# Side-chain substitutions in a minibinder against bacterial agmatinase

The target was a bacterial agmatinase, modelled with this sequence: MSGSGRPRRFLDLPECALADSGVVILPLPFEKTVSYGRGAATGPRAILEGSTQIELFDEETGVDFDKELRVHTAAEVAAGGLDTEEYLAAVSARVRELRGKFVLALGGEHTVTYGAVRGLDVPPQDLTIVQIDAHADLIDELDGRRWSHGTVMRRLWEEGCRLVQIGVRSLSREEFDLAKRGDRIRTFFAHDLDREWEEALRAIRGLHGPVYLTIDVDGLDPSIIPSTGTPQPDGLSWKQATAVMRAVALAPAARLVGADIVEYVASPDPPGSDLAAAKIATRLLAYRARASRGTRHSNL

The starting design was a helical minibinder of 76 residues: GAEEVKELVAELSDEEAIEAMEEIKENLKAKFYGEITEEQFRKFVEEVMKKYGLEDEDEFYIFFGELFKKYLKIMQ

All structures and binding outcomes described here were computed, not measured.

The binder met the target mainly through its second and fourth helices. On helix 2, Leu28, Lys31 and Phe32 lay along the target helix that runs through Glu86, Ala89 and Ala93, while Lys25 and Lys29 paired with acidic residues near its start. Helix 4 followed the preceding target loop, from Ala75 to Leu82, with binder Asp58 and Tyr61 also reaching target Arg94.

## 1. E3R+L28Q+G65M

Taken as a whole, E3R+L28Q+G65M was predicted to bind far less tightly than the starting design. Binder Leu28 had nestled among target Leu82, Glu86, Ala89 and Ala90, whereas Glu3 and Gly65 had only grazed target Ser4 and Ala78, respectively. The variant could not be placed reliably on the target. A polar amide in that largely nonpolar patch was a plausible cause, but the three substitutions could not be separated. None was kept.

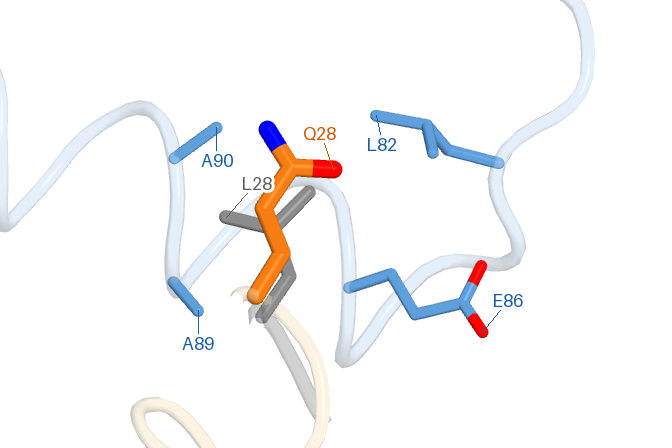
L28Q laid onto the earlier design's pose, with the old side chain gray, the new one orange, and target Leu82, Glu86, Ala89 and Ala90 blue. Throughout, dashed lines are the polar contacts of just the one model drawn; the text follows the consensus of the predictions, so the two can differ.

## 2. E57Y

The thing to know about E57Y is that it greatly strengthened the predicted interaction. Glu57, on binder helix 4, had held a negative charge close to target Glu97. Tyrosine rested against that glutamate instead, and binder Asp58 gained packing against target Ala75. Relief of charge repulsion was the likeliest explanation. This design became the parent sequence.

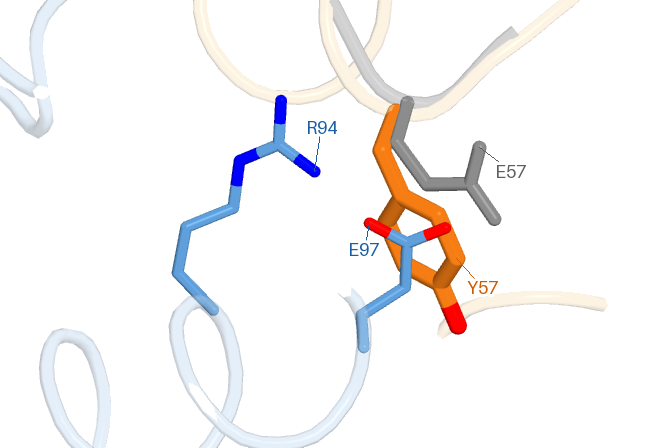
E57Y with target Arg94 and Glu97.

## 3. L28A

With L28A, the computed affinity fell steeply. No dependable bound arrangement emerged once the helix 2 leucine was cut back to a methyl group. Alanine suits a helix well, so the loss probably came from emptying the space against target Leu82, Glu86, Ala89 and Ala90. Leu28 stayed.

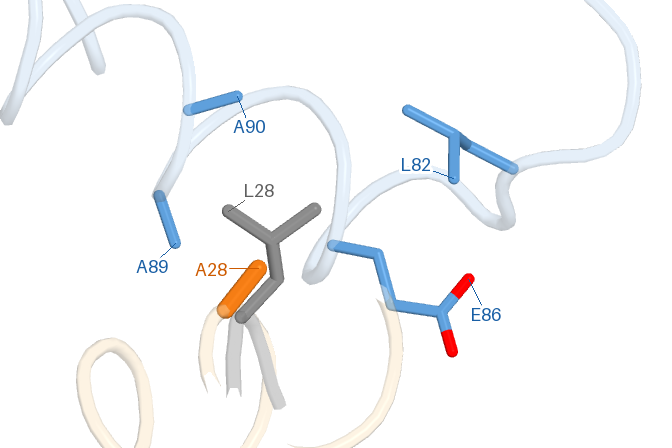
L28A with target Leu82, Glu86, Ala89 and Ala90.

## 4. F64Y

The bottom line on F64Y was poorer predicted binding. Phe64, on binder helix 4, had leaned on target Leu82. Tyrosine kept that contact and added both packing and a backbone hydrogen bond at target Ala78, so the contacts alone did not explain the loss. Stripping water from the hydroxyl may have cost more than the bond repaid. The parent sequence kept phenylalanine.

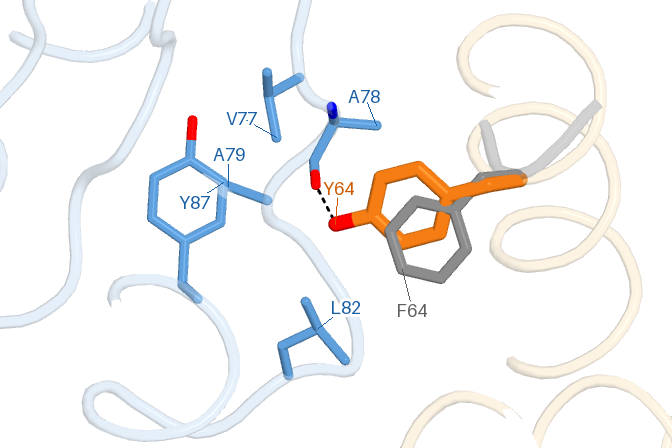
F64Y with target Val77, Ala78, Ala79, Leu82 and Tyr87.

## 5. K29Y+Y33R+Y57R

K29Y+Y33R+Y57R in the binder weakened modelled binding. On helix 2, Tyr29 gave up the lysine's salt bridge to target Asp83 and only brushed Glu85 and Glu86. Arg33 found no lasting partner, where the tyrosine had lightly touched target Glu85. On helix 4, Arg57 gained a salt bridge to target Glu97, and Tyr61 a hydrogen bond to the same residue. Losing the Asp83 pairing may have outweighed those gains, though no substitution was isolated. All three were dropped.

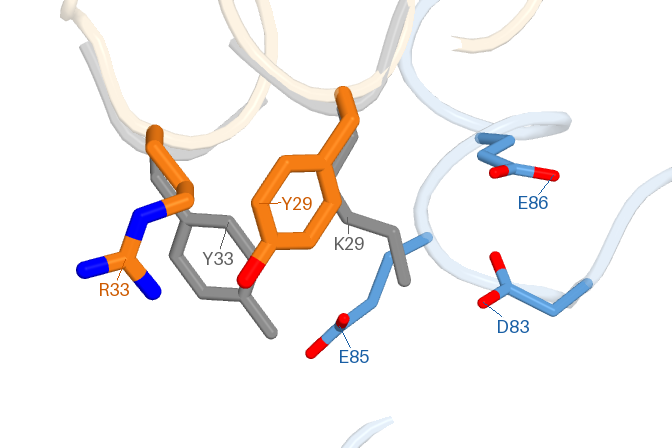
K29Y+Y33R with target Asp83, Glu85 and Glu86.

## 6. K6R+K29R+E38P

If tested, K6R+K29R+E38P would be expected to come out ahead of the parent sequence. Binder Arg29 preserved the lysine's salt bridge to target Asp83 and its packing against Glu86. On helix 3, Pro38 settled against target Arg96, which the glutamate had hardly reached, while on helix 1, Arg6 touched target Ser4 more lightly than lysine had. Proline often fits near the start of a helix and may have helped, but the gain belonged to the set. All three entered the parent sequence.

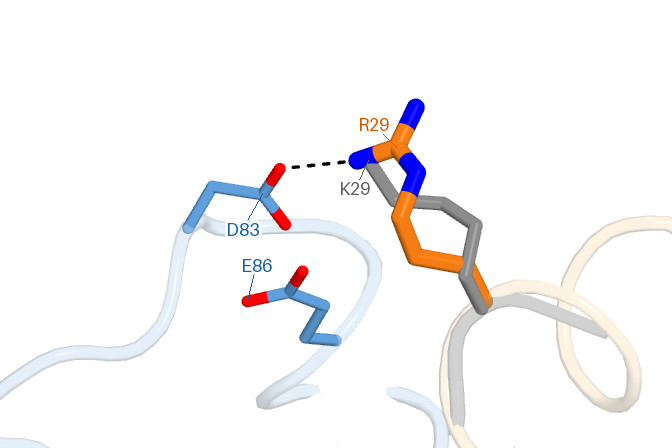
K29R with target Asp83 and Glu86.

## 7. K25R

Taken alone, K25R was predicted to bind about as tightly as the parent sequence. Either side chain at this helix 2 position formed a salt bridge with target Glu86. Arginine lost the hydrogen bond to the target Gly81 backbone and lay against Leu82, which binder Leu28 stopped contacting. This looked like an even trade around a conserved charge, and Lys25 was retained.

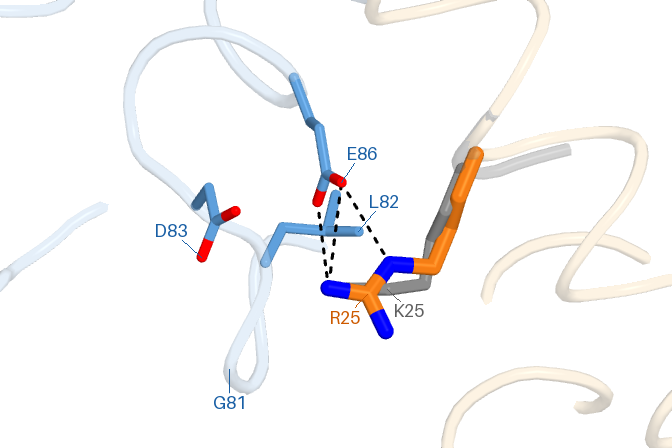
K25R with target Gly81, Leu82, Asp83 and Glu86.

## 8. F68Q

The main point about F68Q is that it strengthened the modelled interaction. On binder helix 4, Phe68 had covered target Ala78, Gly80, Gly81 and Leu82. Glutamine packed against only Ala78 and Gly80, but hydrogen-bonded to the backbone of Ala78, Ala79 and Gly80. A loop of alanines and glycines leaves its peptide groups accessible, which probably suited an amide better than a ring. Elsewhere, binder Ile62 gained contact with target Ala75, and binder Leu28 lost contact with target Leu82. F68Q was carried forward.

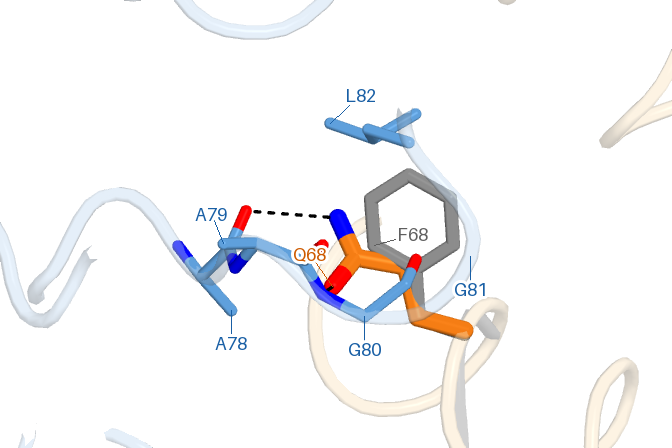
F68Q with the target residues from Ala78 to Leu82.

## 9. Y57T

With Y57T, the predicted affinity stayed about where it was. Threonine still lay against target Glu97 and added a hydrogen bond to target Arg94, while binder Tyr33 and Tyr61 lost their hydrogen bonds to target Glu85 and Glu97, respectively. That a small neutral residue served equally well suggested that E57Y had owed more to removing the acid than to adding a ring. Tyr57 stayed in the parent sequence.

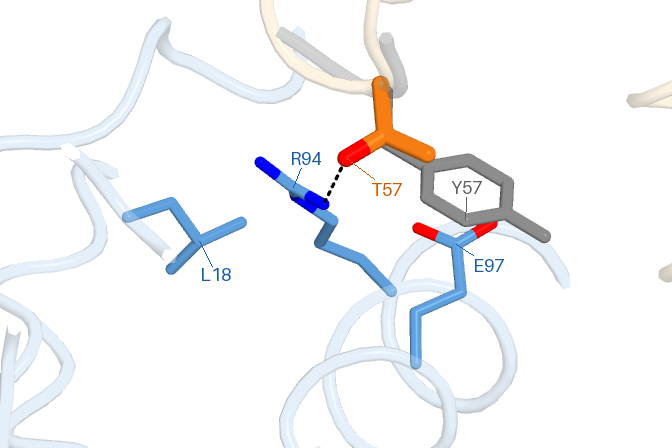
Y57T with target Leu18, Arg94 and Glu97.

## 10. D58E

The net result of D58E was essentially unchanged computed binding. Asp58, on binder helix 4, had formed salt bridges with target Arg6 and Arg94 and hydrogen bonds with His72 and the Ala75 backbone. Glutamate kept that whole network, with its packing shifting to target Ala74, although binder Ile62 lost touch with Ala75. The carboxylate apparently mattered more than the length of its stalk. Aspartate was kept.

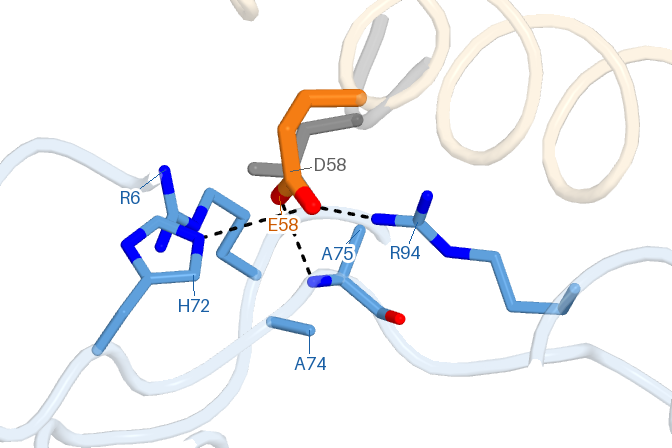
D58E with target Arg6, His72, Ala74, Ala75 and Arg94.

## 11. L28I

L28I in the binder sharply weakened predicted binding. Leucine had contacted target Glu86, Ala89 and Ala90, but isoleucine reached only Glu86. Binder Lys25 also lost its salt bridge to Glu86, and binder Lys31 and Arg6 lost their packing against target Ala89 and Ser4, respectively. The two side chains are isomers, so shape was the probable cause: branching nearer the backbone may have spoiled the seating of helix 2. The substitution was discarded.

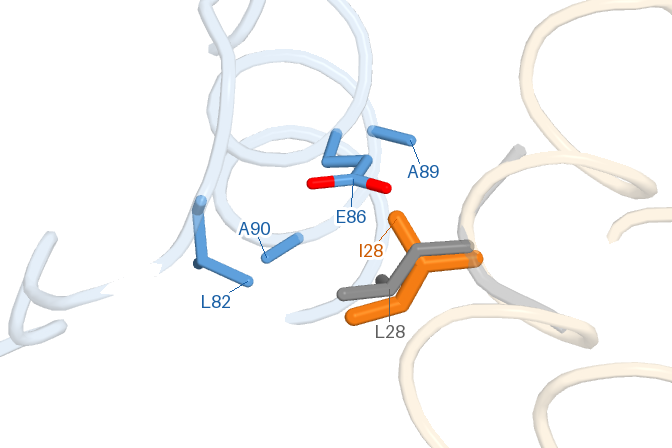
L28I with target Leu82, Glu86, Ala89 and Ala90.

## 12. Y57Q

Put to the test, Y57Q would be expected to finish level with the parent sequence. Glutamine packed against target Glu97 as tyrosine had, and the hydrogen bonds from binder Tyr33 and Tyr61 again disappeared at no evident cost. This fitted the view that position 57 accepted quite different neutral side chains. The parent sequence was unchanged.

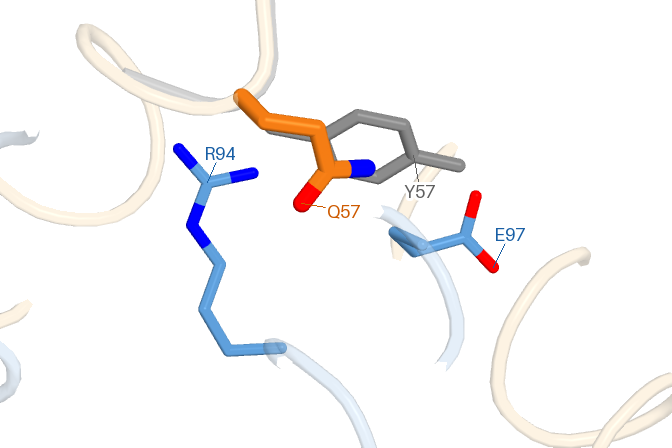
Y57Q with target Arg94 and Glu97.

## 13. R6N

On its own, R6N was predicted to hold the target about as tightly as the parent sequence did. Binder Arg6, on helix 1, had hydrogen-bonded to the target Gly3 backbone and rested against Ser4, whereas asparagine merely skimmed Ser4. Chain ends are often mobile, which may be why these contacts were worth so little. Arginine remained.

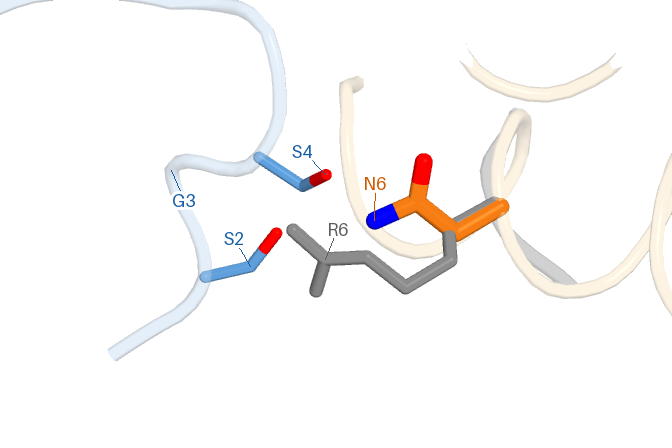
R6N with target Ser2, Gly3 and Ser4.

## 14. K31L

What to know about K31L is that it left the computed interaction much as it was. Lys31, on binder helix 2, had stretched across target Ala89 and Ala93 and hydrogen-bonded to Ser92. Leucine kept only the Ala89 contact, and binder Arg6 lost its packing against target Ser4. Easier burial of a nonpolar side chain may have offset the losses. Lys31 was retained.

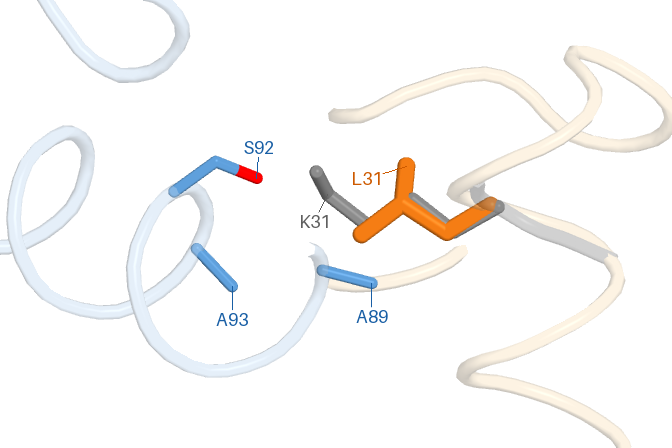
K31L with target Ala89, Ser92 and Ala93.

## 15. I62L

With I62L, the modelled affinity held roughly steady. Both isomers at this helix 4 position sat against target Ala75, although binder Arg6 lost its packing against target Ser4 and binder Tyr33 its hydrogen bond to target Glu85. Unlike position 28, this site seemed indifferent to branching. The substitution was not adopted.

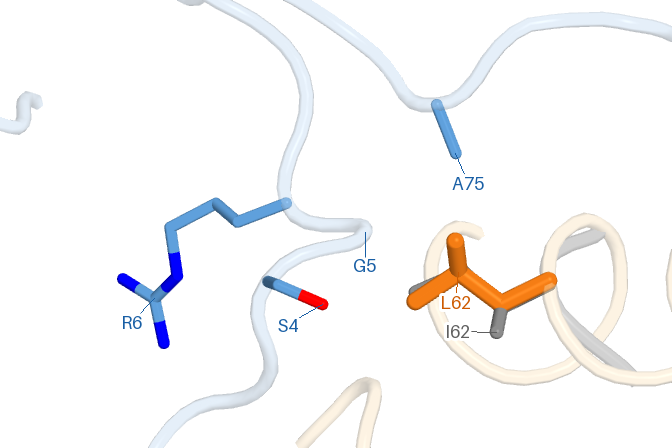
I62L with target Ser4, Gly5, Arg6 and Ala75.

## The best design and what the target favored

The best design was that of step 8, carrying K6R+K29R+E38P+E57Y+F68Q. It had a confidently modelled interface and was predicted to bind far better than the start.

Its sequence was: GAEEVRELVAELSDEEAIEAMEEIKENLRAKFYGEITPEQFRKFVEEVMKKYGLEDYDEFYIFFGELQKKYLKIMQ

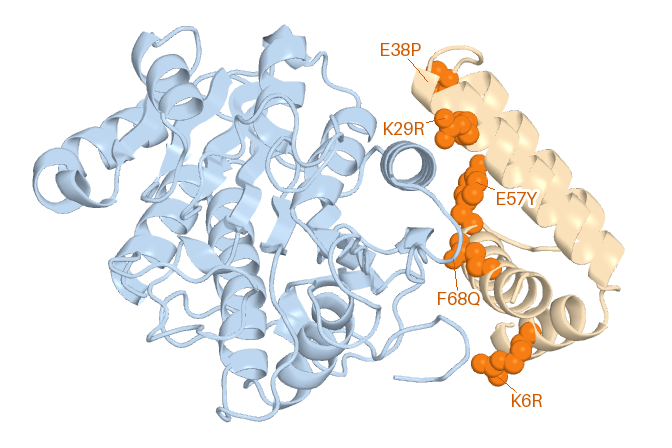
The whole final complex, with the target pale blue, the binder pale orange, and side chains that differ from the start as orange spheres.

On binder helix 2, the predictions favored leucine at position 28, against target Glu86, Ala89 and Ala90. Positive side chains flanked it: lysine or arginine at 25 for target Glu86, and at 29 for target Asp83. Binder Phe32 made broad contact extending to target Tyr114 and Trp147, but like Tyr61 it was never varied, so its importance rested on the structure alone.

On helix 4, the predictions favored a neutral residue at 57 beside target Glu97, phenylalanine at 64 against target Leu82, and glutamine at 68 to bond with the target loop's backbone. Either acid served at 58, between target Arg6 and Arg94. Binder positions 6, 31 and 62 tolerated the alternatives tried.

The predictions argued most strongly against shortening or rebranching Leu28 and against glutamate at 57. They also disfavored a hydroxyl on Phe64 and, less certainly because other substitutions came along, glutamine at 28 or loss of the positive charge at 29.